# Designing a minibinder against a LarC family nickel insertion protein

The target is a LarC family nickel insertion protein from a Nitrospirota bacterium, possibly a single domain of it.

Target sequence: MMIETNIDDMNPQYYEHIIDLLFETGSLDAYLTPIIMKKGRPGVKLSVLSPLSLVEMISAIILRETTTIGIRMYPVDRIKLARGITEVETRYGTIRIKVVKHGTEIRITPEYDDCLKAARKHDVPLTDVDETSREATRALDLETLF

The starting binder has 78 residues: GRPRRGSAYNTPEFQAKLEAFRRAMEANHDAVQRGDDPGTIDAAYQAIEDTLLALPRGPFRDFALEFNRERRRKFRAQ

Predicted structure:
């Protein structure tokens, strides 16, 4: 379910808190779109992608935490690629690998935070850790994650 | 990594507890949609409460707990 509302009279400093609450609740996505409202008033559209089981609670958070008096919603369909996670051992330590499958194609991405930590610990460029991690995945049978 | 939100609650242990809550919410929703007996649906509300009580106190947990208790009261009054 997509849940939306237009807001033009709220202190922008509160948006980080509201977005954090929406993700903690279990929103699949939450974001702001700049808009121009009637009479040229600047505002934002808050958009929240919700599982059906959470629509009622997410709606209550929006109504409580914003100045809006009304929300709108509409059903959406989603296509999601199959995802997995694994680890590789490198000379820089253990690095988590995010894995996405699209048909027969497998895409990998070393976890940024692991790469950054390893790069700082070993005093090497981040790109060296990234490349080494990608090379280490070639020994894995990534199909077993799916 | 996760989107840049409050970092103090971004541990694997805390995320596992949030997932337990989300699964309990889904199970409660599915039980209502199937038209399960009232005892089964009430047990699904209790399961949600148990997941919320396992979370540390905070803005999300306190709101969600009160909200779910009100949902449960309305269900029982039917």
């Amino acid at each position: 379910m997509m849940i939306e509302t237009n807001i033009d009279d709220m202190n922008p400093q509160y948006y980080e808190h509201i977005i954090d609450l929406l993700f903690e609740t279990g929103s699949l996505d939450a974001y702001l779109t700049p808009i121009i409202m009637k009479k040229g008033r600047p505002g934002v559209k808050l958009s929240v992608l919700s599982p059906l089981s959470l629509v009622e609670m997410i709606s209550a958070i929006i109504l409580r935490e914003t100045t809006t008096i009304g929300i709108r919603m509409y059903p959406v369909d989603r296509i999601k690629l199959a995802r997995g996670i694994t680890e590789v051992e490198t000379r820089y330590g253990t690095i988590r690998i995010k894995v996405v499958k699209h048909g027969t194609e497998i895409r990998i991405t070393p976890e940024y935070d692991d790469c950054l930590k390893a790069a700082r610990k070993h005093d090497v460029p981040l790109t060296d850790v990234d490349e080494t991690s990608r090379e280490a995945t070639r020994a894995l049978d990534l199909e077993t994650l799916f | 990594g996760r989107p840049r939100r409050g970092s103090a609650y971004n541990t694997p242990e805390f995320q596992a507890k949030l997932e337990a809550f989300r699964r309990a919410m889904e199970a409660n929703h599915d039980a209502v949609q199937r038209g399960d007996d009232p005892g089964t649906i009430d047990a699904a509300y209790q399961a949600i409460e148990d997941t919320l009580l396992a979370l540390p106190r905070g803005p999300f947990r306190d709101f969600a707990l009160e909200f779910n208790r009100e949902r449960r009261r309305k269900f029982r009054a039917q």

The site is mainly helical, spanning target residues His17 to Gly26 and Leu52 to Arg64, with a hydrophobic patch around Leu54, Met57, Ala60 and Ile61 bordered by charged side chains. The binder meets it with helices 1 and 3.

All structures and binding effects here are computed, and none is measured. Each mutant is compared with the baseline, the best design so far.

## His29Phe and Phe67Trp

His29Phe with Phe67Trp is predicted to be strongly deleterious. Both new rings keep their predecessors' target partners: Leu52 and Ser53 for Phe29, and Glu56, Met57 and Ala60 for Trp67. Binder Phe63 gains target Met57, but binder Phe21 loses target Leu54 and binder Met25 loses Met57, suggesting that the added bulk unsettles neighboring packing.

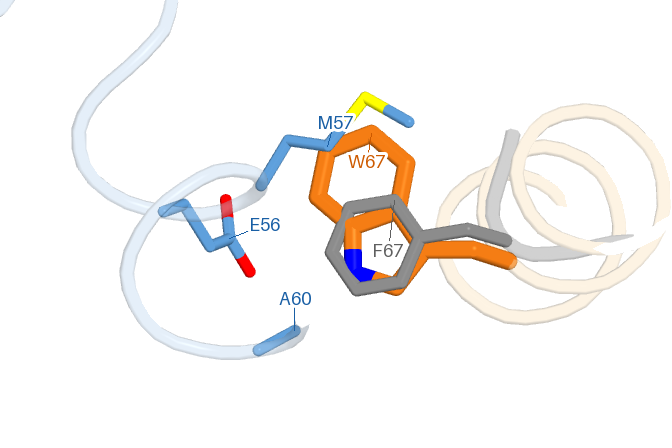
Phe67Trp beside target Glu56, Met57 and Ala60, with the old side chain gray, the new one orange and target residues blue. The close-ups each come from a single predicted structure, whose polar contacts are dashed; the description keeps to bonds found in a majority of the models.

## Arg22Glu and Phe67Tyr

Combining Arg22Glu and Phe67Tyr is expected to hurt badly, and the binder cannot be placed reliably. In helix 1, Arg22 normally hydrogen-bonds to the backbone of target Phe23 and Glu24. Glutamate cannot donate those bonds, though the hydroxyl added at binder position 67 may also cost something.

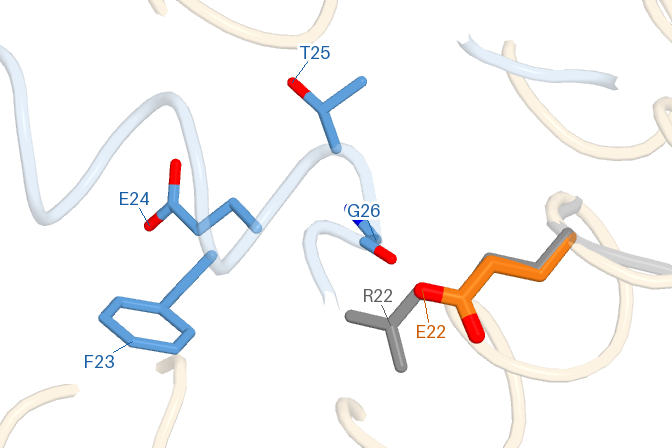
Arg22Glu, laid onto the earlier design's pose, near target Phe23, Glu24, Thr25 and Gly26.

## Arg2His and Arg22Glu

Pairing Arg2His with Arg22Glu is also predicted to be highly deleterious, leaving the pose uncertain. Arg2, in the binder's opening loop, only grazes target Phe23 in the baseline. The likelier cause is the shared charge reversal, which puts an acid near target Glu24.

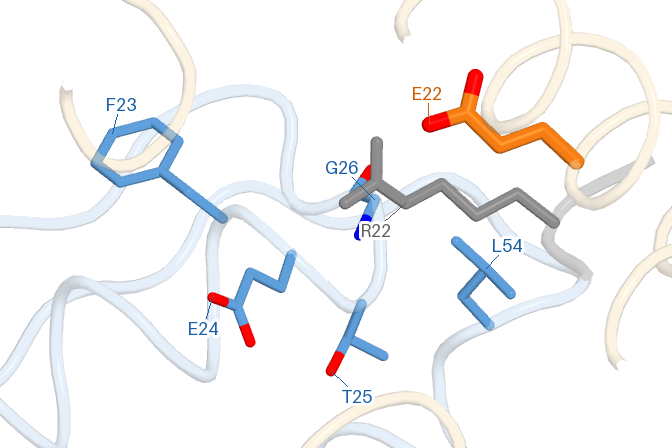
Arg22Glu with target Phe23, Glu24, Thr25, Gly26 and Leu54.

## Phe14Trp and Leu18Phe

Phe14Trp plus Leu18Phe is expected to hurt greatly, with no dependable pose. In baseline helix 1, Phe14 has no steady target contact and Leu18 just brushes target Glu24. These sparse contacts do not explain the loss.

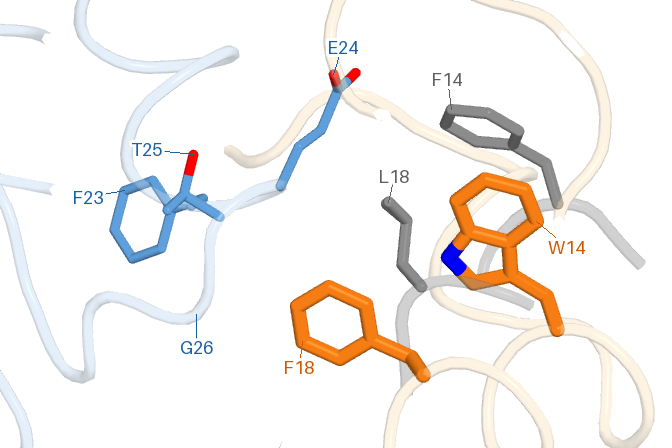
Leu18Phe and Phe14Trp near target Phe23, Glu24, Thr25 and Gly26.

## Phe21Tyr and Glu26Phe

The prediction for Phe21Tyr with Glu26Phe is strongly deleterious, and the complex is uncertain. Binder Phe21 normally rests on target Leu54 and Met57, where a hydroxyl may be hard to bury. The other change puts a hydrophobic ring where Glu26 skims polar target Ser53.

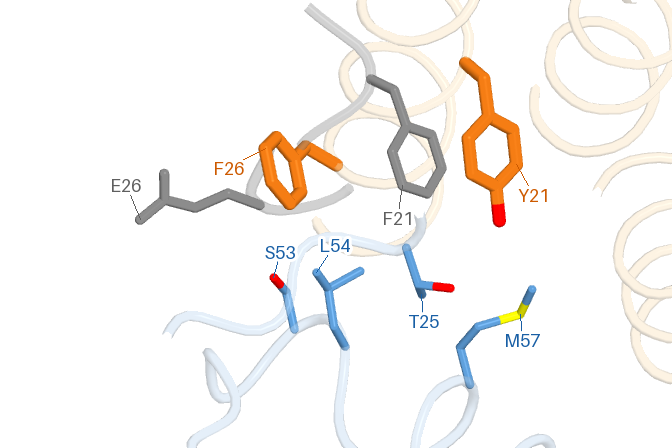
Phe21Tyr and Glu26Phe with target Thr25, Ser53, Leu54 and Met57.

## Arg22Phe and Glu26Asp

Arg22Phe and Glu26Asp together are expected to hurt severely. Phe22 trades arginine's backbone hydrogen bonds for packing against target Thr25, Gly26 and Leu54, while Asp26 hydrogen-bonds to target Ser53. The binder shifts, and its Phe21, Met25 and Phe63 lose target Leu54, Met57 and Ala60, respectively. The new contacts apparently do not compensate.

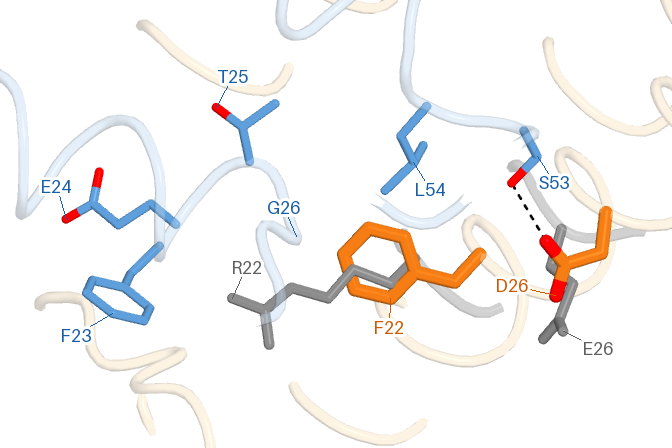
Arg22Phe and Glu26Asp beside target Phe23 through Gly26, Ser53 and Leu54.

## His29Arg and Phe63Leu

His29Arg with Phe63Leu is predicted to be very deleterious, and no trustworthy placement emerges. A long cation replaces the ring against target Leu52 and Ser53. In helix 3, leucine offers less surface than Phe63 spreads over target Ala60, Ile61 and Arg64. Either change could be responsible.

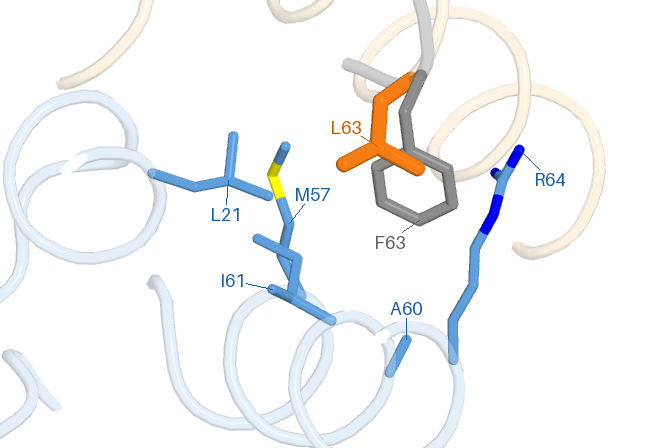
Phe63Leu with target Leu21, Met57, Ala60, Ile61 and Arg64.

## Phe21Leu and Phe63Leu

Making both Phe21Leu and Phe63Leu is expected to hurt heavily, leaving the docking unresolved. The original rings cover the target's hydrophobic patch from separate helices. Leucine is also hydrophobic, so the loss probably reflects size and shape.

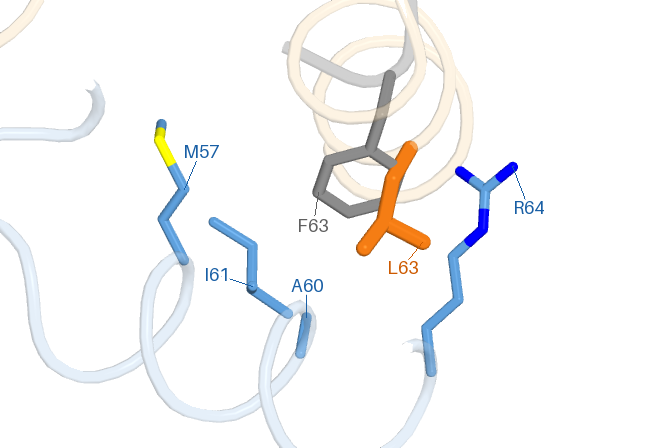
Phe63Leu beside target Met57, Ala60, Ile61 and Arg64.

## His29Leu and Pro59Ile

His29Leu plus Pro59Ile is predicted to be strongly deleterious, again without a reliable pose. The first change removes the ring against target Leu52 and Ser53. The second replaces a rigid helix 3 residue that lightly touches target His17 and Leu21, so backbone shape may matter too.

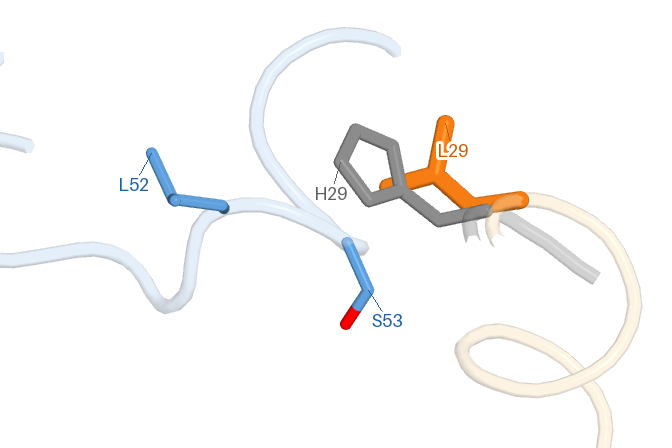
His29Leu next to target Leu52 and Ser53.

## Met25Tyr and His29Tyr

Met25Tyr with His29Tyr is expected to help, and becomes the baseline. Binder Tyr25 keeps methionine's packing on target Leu54 and Met57 and adds Ser53, while Tyr29 keeps Ser53 but leaves Leu52. A ring tipped with a hydroxyl plausibly suits this boundary between hydrophobic and polar surface.

Elsewhere, binder Arg5 gains salt bridges to target Asp20 and Glu24 and a hydrogen bond to the His17 backbone, while binder Phe21 and Ala64 lose target Leu54 and Met57, respectively. Neither tyrosine can be credited alone.

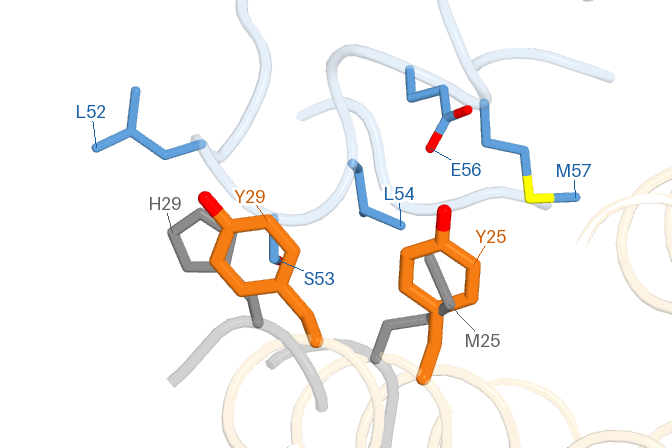
Met25Tyr and His29Tyr with target Leu52, Ser53, Leu54, Glu56 and Met57.

## Arg22Ala and Phe67Tyr

Arg22Ala with Phe67Tyr is predicted to be deleterious. Ala22 makes no steady contact, giving up arginine's backbone bonds. Tyr67 hydrogen-bonds to the target's Met57 backbone but stops packing on Glu56, and binder Arg71 loses its salt bridge to that glutamate. Both helices thus surrender polar anchors.

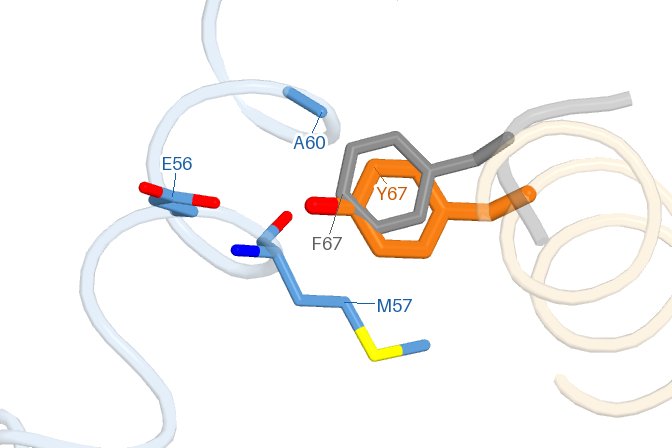
Phe67Tyr beside target Glu56, Met57 and Ala60.

## Arg4Ala and Phe67Glu

Arg4Ala plus Phe67Glu is expected to hurt a great deal, and the binding geometry becomes uncertain. Baseline Arg4 only skims target Glu16 and Asp20. Glu67 seems the larger problem, replacing a ring on target Met57 and Ala60 with a negative charge beside Glu56.

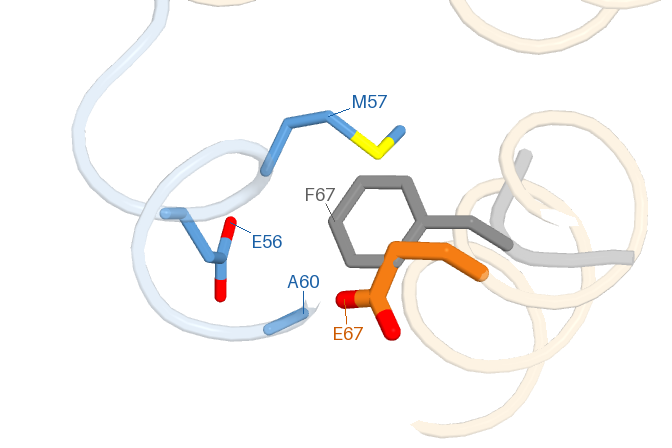
Phe67Glu with target Glu56, Met57 and Ala60.

## Phe63Leu and Glu66Asn

Together, Phe63Leu and Glu66Asn are predicted to be deleterious. Leu63 keeps target Ile61 and Arg64 and reaches Glu65, but lets go of Met57 and Ala60. Neutral Asn66 loses glutamate's salt bridge to target Arg64. Helix 3 therefore appears to give up both hydrophobic coverage and charge pairing.

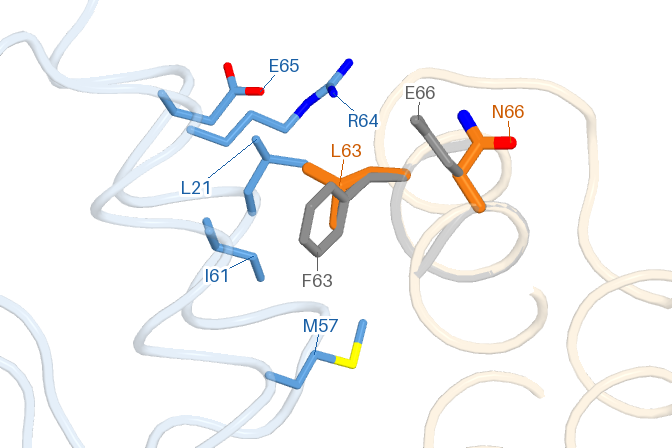
Phe63Leu and Glu66Asn, with the old binder laid onto the new pose, near target Met57, Ile61, Arg64 and Glu65.

## Phe14Asn and Pro59Asp

Phe14Asn with Pro59Asp is predicted to be beneficial, and both changes join the baseline. Asn14 makes no steady contact where phenylalanine grazed target Glu24, and Asp59 packs on target His17 as proline did.

The binder's opening loop rearranges: Arg5 releases target His17 and Asp20, Arg4 packs on target Phe23, and Ser7 and the Ala8 backbone hydrogen-bond to target Glu24. The benefit may be indirect, since the changed residues gain no contacts themselves.

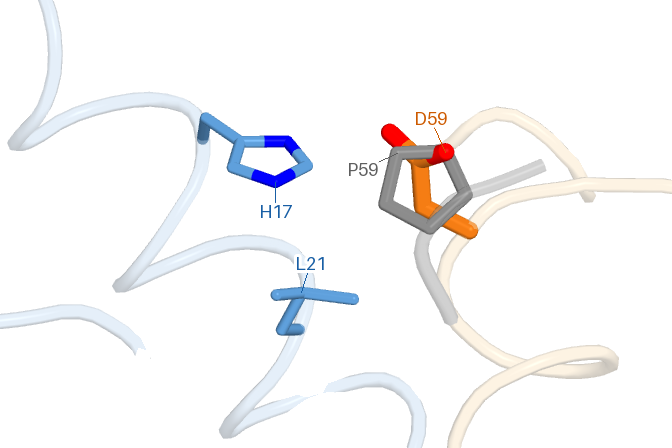
Pro59Asp near target His17 and Leu21.

## Leu18Pro and Phe67Met

Leu18Pro and Phe67Met are expected to hurt sharply, with no convincing pose. Proline lacks a backbone NH and may distort helix 1 where Leu18 packs on target Glu24. Flexible methionine may also cover target Glu56, Met57 and Ala60 less well than a flat ring.

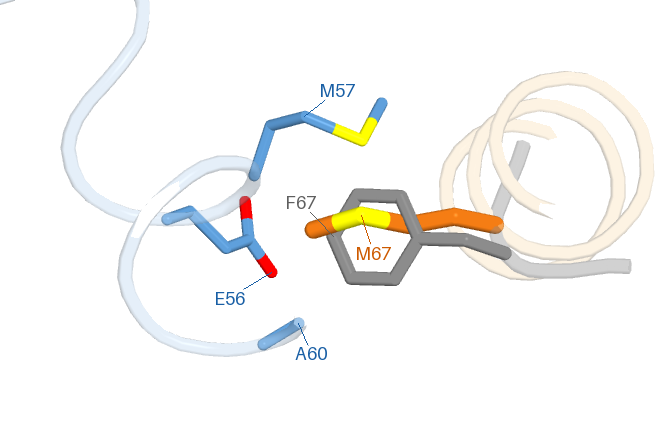
Phe67Met beside target Glu56, Met57 and Ala60.

## Gly6His and Tyr29Gln

Gly6His with Tyr29Gln is expected to hurt. Binder position 6 stays peripheral, brushing target Glu16 instead of Asp20. Gln29 still packs on target Ser53 and adds a hydrogen bond to its backbone. However, binder Leu18 leaves target Glu24, Arg71 loses its bridge to target Glu56, and Arg22 swaps its backbone bond from target Phe23 to Thr25. These disturbances may outweigh the local gain.

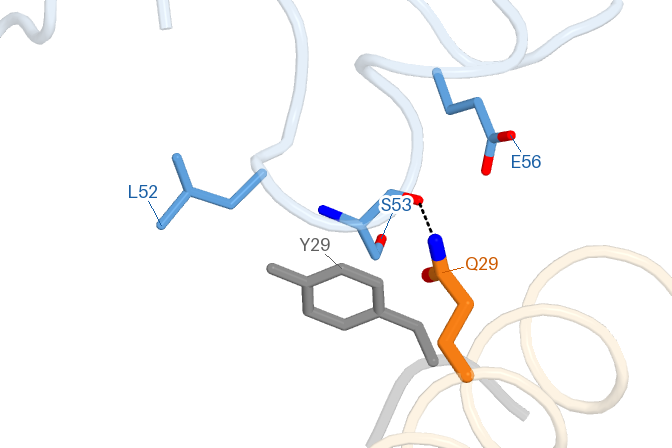
Tyr29Gln with target Leu52, Ser53 and Glu56.

## Tyr25Arg and Phe63Tyr

The pair Tyr25Arg and Phe63Tyr is predicted to be deleterious. Arg25 hydrogen-bonds to the target's Ser53 backbone and keeps Leu54, but loses Met57. Tyr63 retains phenylalanine's packing and adds a bond to the target's Ile61 backbone. Lost coverage of Met57, or the cost of burying polar groups, could explain the result.

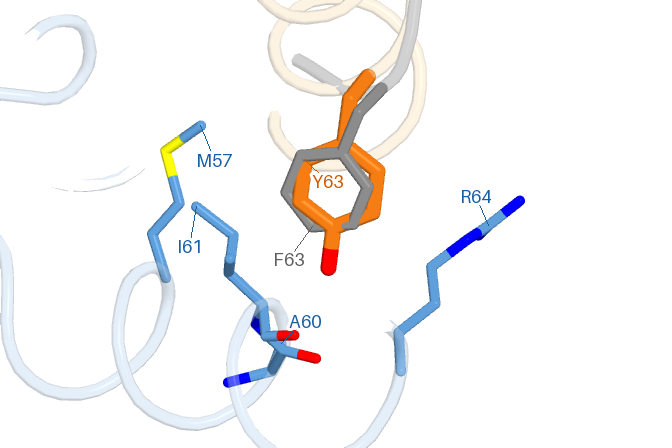
Phe63Tyr beside target Met57, Ala60, Ile61 and Arg64.

## The best design

The best design carries Phe14Asn, Met25Tyr, His29Tyr and Pro59Asp. It is predicted to be far better than the start, with a confidently modelled interface.

Final sequence: GRPRRGSAYNTPENQAKLEAFRRAYEANYDAVQRGDDPGTIDAAYQAIEDTLLALPRGDFRDFALEFNRERRRKFRAQ

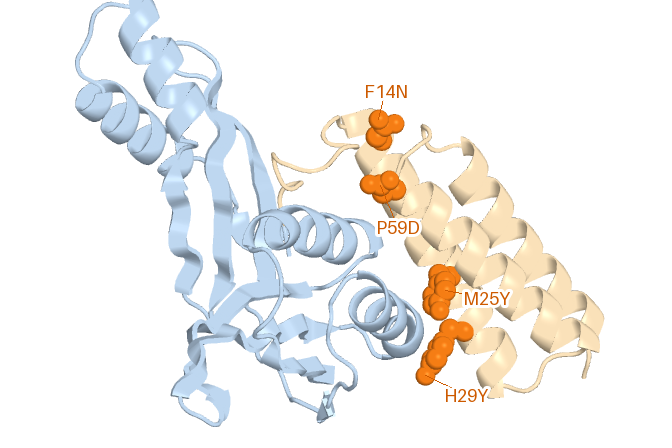
The whole final complex, with the target pale blue, the binder pale orange and side chains that differ from the start as orange spheres.

## What this target wants

The predictions favor aromatic coverage around target Met57, with phenylalanine at binder positions 21, 60, 63 and 67. Position 60 is never varied, so its role rests on contacts alone. Toward target Ser53, they favor tyrosines at binder positions 25 and 29.

Around that core, they favor binder Arg22 donating hydrogen bonds to the backbone of target Phe23 and Glu24, and salt bridges from binder Glu66 to target Arg64 and binder Arg71 to target Glu56. The opening loop adds hydrogen bonds to target Glu24 and bridges from Arg4 to target Asp20 and Arg2 to target Glu111, although Arg2 also lies near like-charged target Arg96. Polar Asn14 and Asp59 are favored as a pair.

The predictions argue against replacing Arg22, shrinking or enlarging the core phenylalanines, placing acids near target Glu24 or Glu56, and putting proline within helix 1. An added hydrogen bond does not rescue the mutants that lose packing elsewhere. Because every change comes with a partner, these preferences remain inferences about individual positions.